The target is a bacterial 4Fe-4S Mo/W bis-MGD-type domain-containing protein.

Target sequence: METRELICIGCPMGCPLKVEMENGEVVSVSGNTCKRGDVYARKEVTNPTRIVTSSVIVEGGSLAAVSVKTKEDIPKGKIFDIMKELKGVKVNAPVHIGDVILSNVAGTGVDIIATKNVL

Starting binder, a 119-residue nanobody: QVQLQESGGGLVQAGGSLRLSCAASGSTDHLYMMGWYRQAPGKLRELVAAIEEDGTTYYADSVKGRFTISRDNAKNTVYLQMNSLKAEDTAVYYCNAIRDAHRRLDLYWGQGTQVTVSS

Structure prediction before any mutation:
Amino acid sequence: METRELICIGCPMGCPLKVEMENGEVVSVSGNTCKRGDVYARKEVTNPTRIVTSSVIVEGGSLAAVSVKTKEDIPKGKIFDIMKELKGVKVNAPVHIGDVILSNVAGTGVDIIATKNVL
Amino acid sequence: QVQLQESGGGLVQAGGSLRLSCAASGSTDHLYMMGWYRQAPGKLRELVAAIEEDGTTYYADSVKGRFTISRDNAKNTVYLQMNSLKAEDTAVYYCNAIRDAHRRLDLYWGQGTQVTVSS
């Protein structure tokens, strides 16, 4: 039996949650005041996902780098694959918010897009 | 924002040792992962070693048994002990950190430190 302690981020209440696990499976979730806390906790301990943010080198622009992010959540366990594809990426100015920097990153079906203008 | 400062690079004879250090400053709460990547001229940047905040380590096959990654969470510093160095280890070594901000993984890179292994 393993216990995970989380803070719910599914609503502004920020409920402290306790998740009990056995053999990698959720046995119980407690501490939630609404269904969103239960759903959040179960997903977080079994299949966590995240937006990934980073920066890439910009050549010929007003700044030497531009901030980027994945357009959607991706599985947290894909982070090494995403970093492998991001390393060494360079783009030429101008860069505009929303520009696709890498498509289908790490086979996730999710694009990496710019989050800042660099002229 | 997390700033990464690398040190410990330099010129070393084959068979020798170096110890790289990388200190993180700024928003250093929840540094989920810290690690080292390297890039030799004409090659893609590759993972060397990484270590999670819980001590779980990852190594590239080419460095297993020769390199050891460790971290000092109190100093937000990651170390790479490199033993039995070979000419093929010559590269720029980049420190990396991944901050887990609940819904985001924020990726940070150092500026790199040169390691040159002479025969």

The site on the target comprised a strand from I51 to S54, a helical face bearing K76, I79, F80 and M83, and nearby loop residues including I9, R50 and K87. All structures and binding changes here were computed from modelled interfaces, not measured. Numbering is sequential along each chain and follows no antibody scheme.

In the starting model, the binder's CDR3 ran along the target strand, with R103, L105 and L107 pairing backbone to backbone with it. Binder D100 formed salt bridges with target R50 and K76, while residues from the CDRs and framework covered the helical face. Each mutant was compared with its parent, the best design up to that point.

## Mutant 1: L105M and D106S

With L105M and D106S installed, the nanobody was predicted to be an equivalent binder, and the parent was retained. Methionine kept leucine's backbone bonds to target I51 and T53 and its packing against R50, K76 and I79, but lost V52. Serine, like aspartate, hydrogen-bonded to target T53, suggesting that this bond needed no charge.

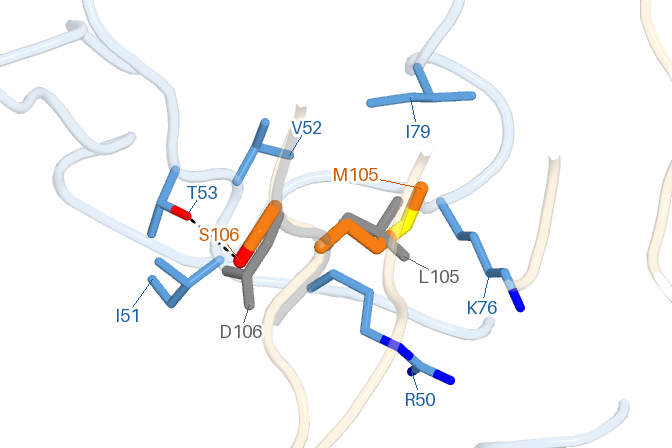
L105M and D106S beside target R50 to T53, K76 and I79, with old side chains gray, new ones orange and target residues blue. Throughout, dashed lines are the polar contacts of just the one model drawn; only those that persist from model to model count as bonds in the text.

## Mutant 2: R104L and L105M

R104L with L105M strongly disfavored complex formation in the model. Binder R104 had rested against target I51 and T53, but the mutant could not be placed reliably, so its contacts were unknown. L105M had been tolerated alongside D106S, which cast suspicion on R104L or on this particular combination.

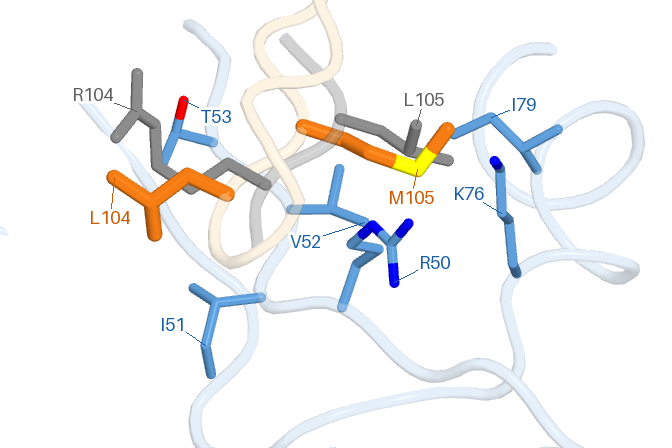
R104L and L105M with target R50 to T53, K76 and I79.

## Mutant 3: L105S

The short version for L105S: much worse predicted binding. Leucine had nestled among target R50, V52, K76 and I79, and no dependable complex emerged with serine. A small polar side chain probably left that largely nonpolar pocket unfilled.

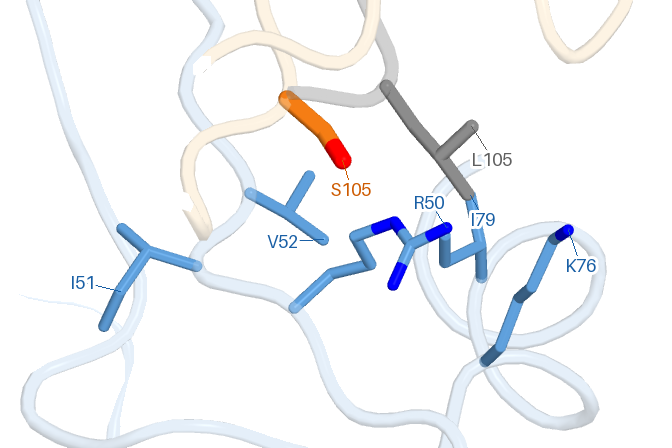
L105S among target R50, I51, V52, K76 and I79.

## Mutant 4: R104Y and L105F

Carrying R104Y and L105F, the nanobody was predicted to be an inferior binder. Both aromatic residues kept their predecessors' target partners, while binder R103 lost its contact with target I9 and gained a salt bridge to D73. The rings may have fitted less comfortably, but the contacts did not clearly explain the decline.

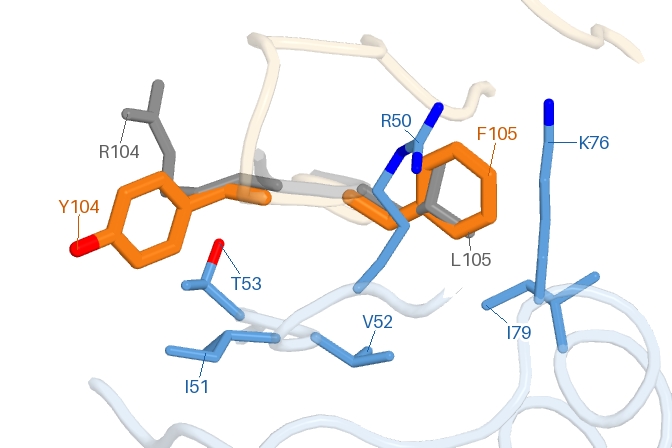
R104Y and L105F against target R50 to T53, K76 and I79.

## Mutant 5: A50V and L107F

Together, A50V and L107F were computed to disfavor complex formation heavily. Binder A50 in CDR2 had touched target F80, and L107 had lain between strand and helix against target V52, S54, I79 and M83. The mutant gave no trustworthy bound structure. Both side chains grew, making crowding plausible, though neither could be singled out.

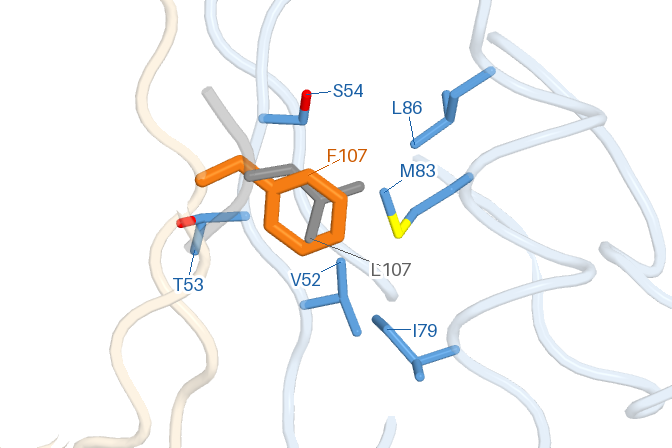
L107F near target V52, T53, S54, I79, M83 and L86.

## Mutant 6: Y32L and L105I

For Y32L with L105I, the prediction was far weaker binding. In the parent, binder Y32 in CDR1 and L105 both leaned on target K76; the mutant's placement was uncertain. Isoleucine branches closer to the backbone than leucine and may have suited the pocket poorly, but losing the tyrosine could also have mattered.

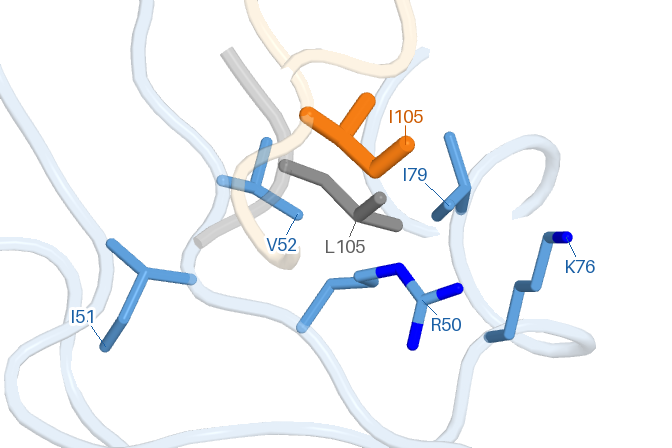
L105I with target R50, I51, V52, K76 and I79.

## Mutant 7: Y32I and L105P

With Y32I and L105P in place, the model indicated a far inferior binder and settled on no convincing arrangement. Proline lacks the amide hydrogen needed for the full backbone pairing that L105 had made with target I51 and T53. Any cost of replacing Y32, which had touched target K76, could not be separated out.

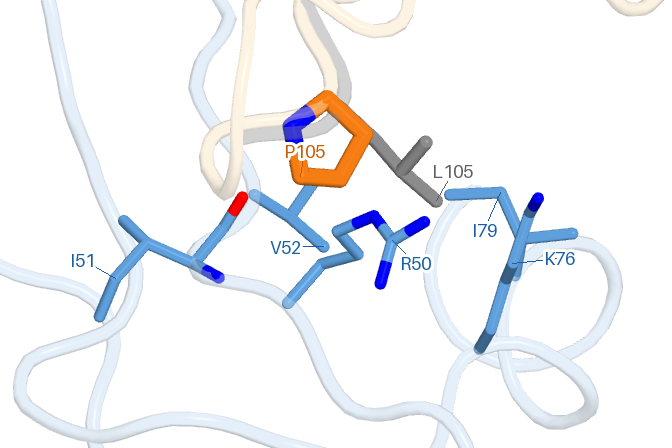
L105P laid onto the parent's pose, beside target R50, I51, V52, K76 and I79.

## Mutant 8: L105V and L107F

L105V plus L107F was predicted to hinder complex formation severely. The parent's leucines had both contacted target V52 and I79, and no reliable new contacts could be assigned. Shortening one side chain while enlarging the other may have spoiled their fit to this shared surface.

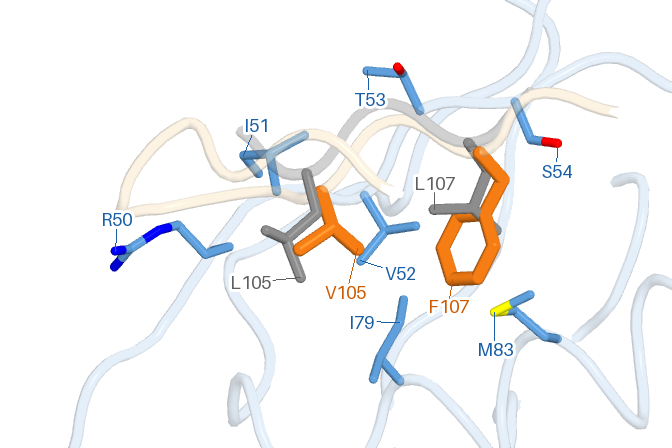
L105V and L107F overlaid on the parent's pose, with target R50 to S54, I79 and M83.

## Mutant 9: L107Y

In brief, L107Y meant much worse expected binding. The leucine's contacts with target V52, S54, I79 and M83 gave way to an unresolved interface. This single substitution suggested that the space accommodated a large ring with a polar tip poorly, and the results for both mutants containing L107F were consistent with a size limit.

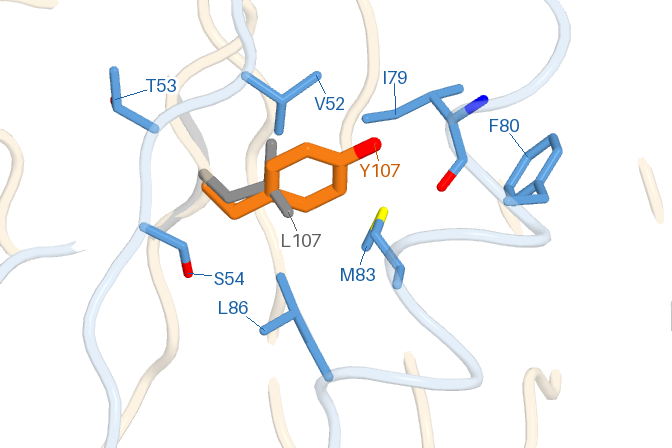
L107Y placed on the parent's pose, near target V52 to S54, I79, F80, M83 and L86.

## Mutant 10: L105P

With L105P alone, the nanobody was again a far inferior binder in the calculation, with no well-defined docking. Proline therefore did not need Y32I to do harm. It probably disrupted both the backbone pairing with target I51 and T53 and the side-chain packing around V52 and I79.

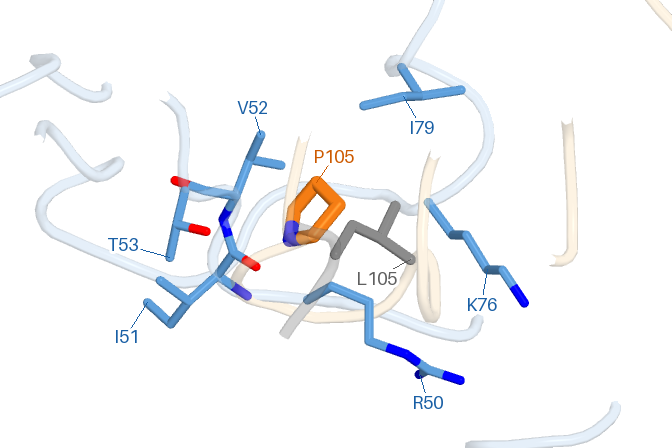
L105P superimposed on the parent's pose, with target R50 to T53, K76 and I79.

## Mutant 11: A50R

A50R was predicted to favor complex formation, and this mutant became the parent. The new binder arginine touched target F80, as alanine had, but its surroundings shifted. Binder M33, L47 and Y58 left F80, binder I98 reached it, and binder R103 gained a hydrogen bond to the backbone of target I9. Arginine's long chain and flat cationic tip can lie well against an aromatic ring, which may explain the gain.

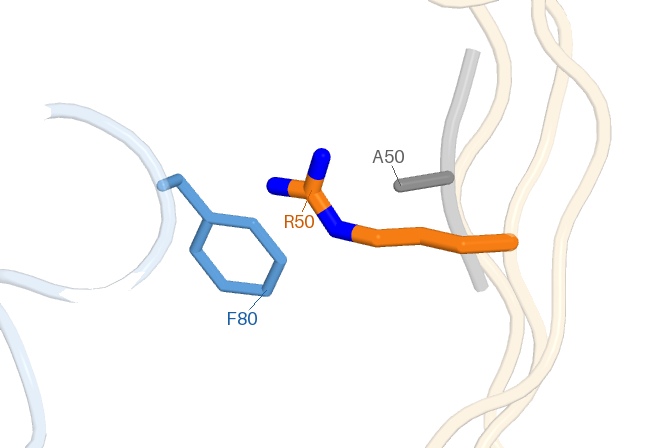
The binder's A50R substitution beside target F80.

## Mutant 12: R104I and D106T

The short version for R104I with D106T: better predicted binding, so both were carried forward. Packing at binder position 104 moved from target I51 to T53, and threonine preserved the hydrogen bond to T53. Both new residues are beta-branched and may have steadied the extended CDR3, although their effects were not separated.

Elsewhere, binder I98 picked up target M83. The gain came even though binder H102 and R103 lost hydrogen bonds to target R50 and I9, respectively, and R103 drew near the like charges of target K43 and R50.

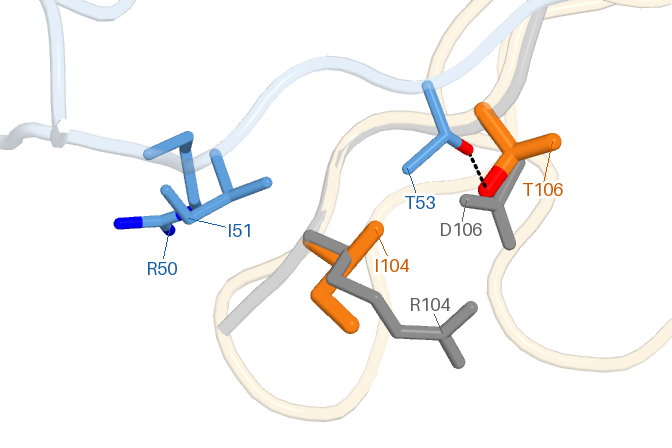
R104I and D106T alongside target R50, I51 and T53.

## Mutant 13: D100V

With D100V installed, the nanobody was expected to be a far poorer binder, and its position on the target became uncertain. This CDR3 aspartate had formed salt bridges with target R50 and K76. Valine could offer those basic residues no countercharge, the likeliest reason for the loss.

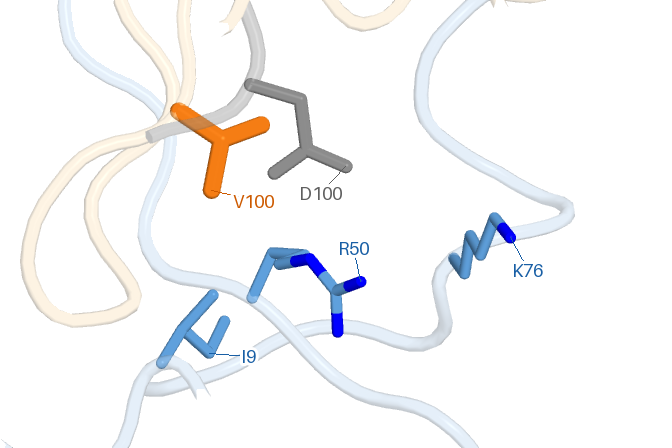
D100V near target I9, R50 and K76.

## Mutant 14: T106N

T106N left modelled complex formation essentially unaffected, and the parent kept threonine. Asparagine took over the hydrogen bond to target T53, which aspartate and serine had also made. The position appeared to accept a range of small polar side chains.

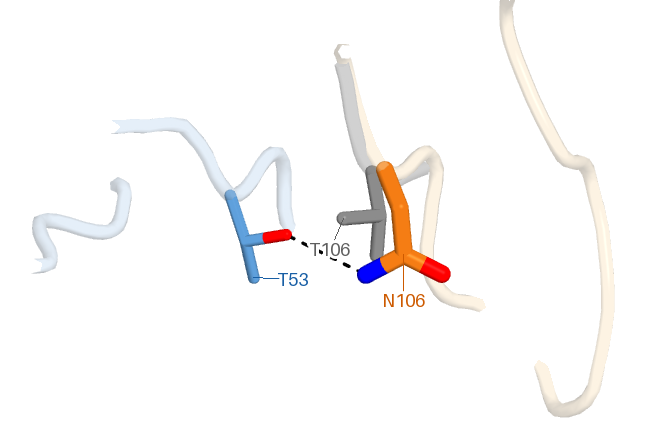
T106N next to target T53.

## Mutant 15: R103L

For R103L, the prediction was better binding, and the mutant became the parent. Arginine had made salt bridges with target E44 and D73 but also sat close to the positive K43 and R50. Leucine kept the contact with target I9 and the backbone bond to I51, and added packing against target R50. Relief of repulsion and a closer nonpolar fit seemingly outweighed the lost salt bridges.

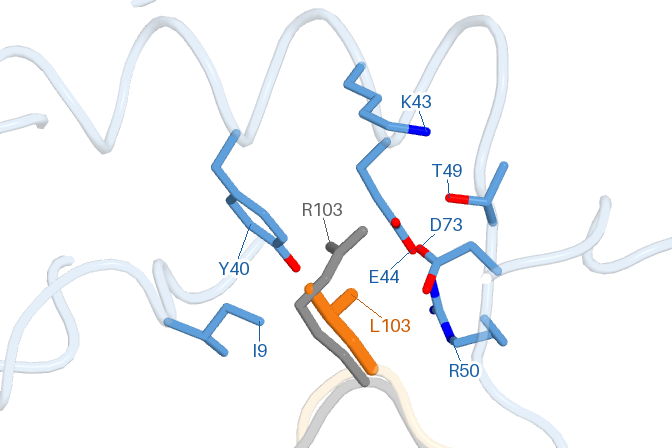
R103L among target I9, Y40, K43, E44, T49, R50 and D73.

## Mutant 16: L103F

Bearing L103F, the nanobody was computed to be an inferior binder, so leucine stayed. Phenylalanine retained target I9 and the backbone bond to I51, and reached G10 and Y40, but gave up target R50. Packing against that arginine may have been worth more than the ring's longer reach.

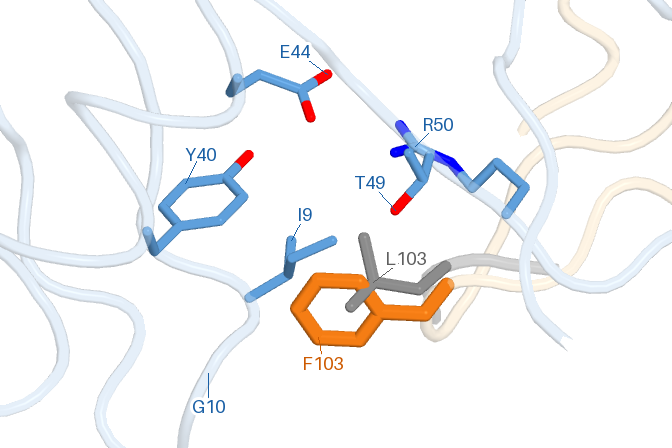
L103F with target I9, G10, Y40, E44, T49 and R50.

## The resulting design and what the target wants

The best design combined A50R, R103L, R104I and D106T. It was predicted to bind far better than the starting nanobody, and its interface was modelled with confidence.

Final sequence: QVQLQESGGGLVQAGGSLRLSCAASGSTDHLYMMGWYRQAPGKLRELVARIEEDGTTYYADSVKGRFTISRDNAKNTVYLQMNSLKAEDTAVYYCNAIRDAHLILTLYWGQGTQVTVSS

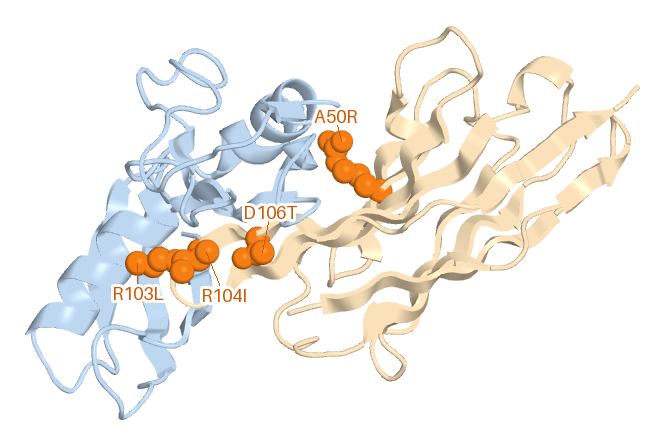
The whole final complex, with the target pale blue, the binder pale orange and the side chains changed from the start as orange spheres.

The predictions favored a CDR3 that paired its backbone with target I51 and T53 and set leucines at binder positions 105 and 107 against target V52 and I79. They also favored an acidic side chain at binder position 100, facing target R50 and K76. At binder position 103, leucine was preferred to both arginine and phenylalanine. Binder I104 and T106 were supported as a pair, with other small polar residues at 106 also able to bond to target T53.

On the helical face, the models preferred arginine to alanine at binder position 50, against target F80. Binder Y32, Y37, R45, I98 and W109 completed the interface around target K76, F80, M83 and K87, though none was tested alone.

The clearest things to avoid, by these predictions, were serine or proline at binder position 105, tyrosine at 107 and a nonpolar replacement such as valine at 100. Phenylalanine at 105 or 107 and isoleucine or valine at 105 appeared only in double mutants, but every one of those lost predicted binding, leaving leucine the best-supported choice at both positions.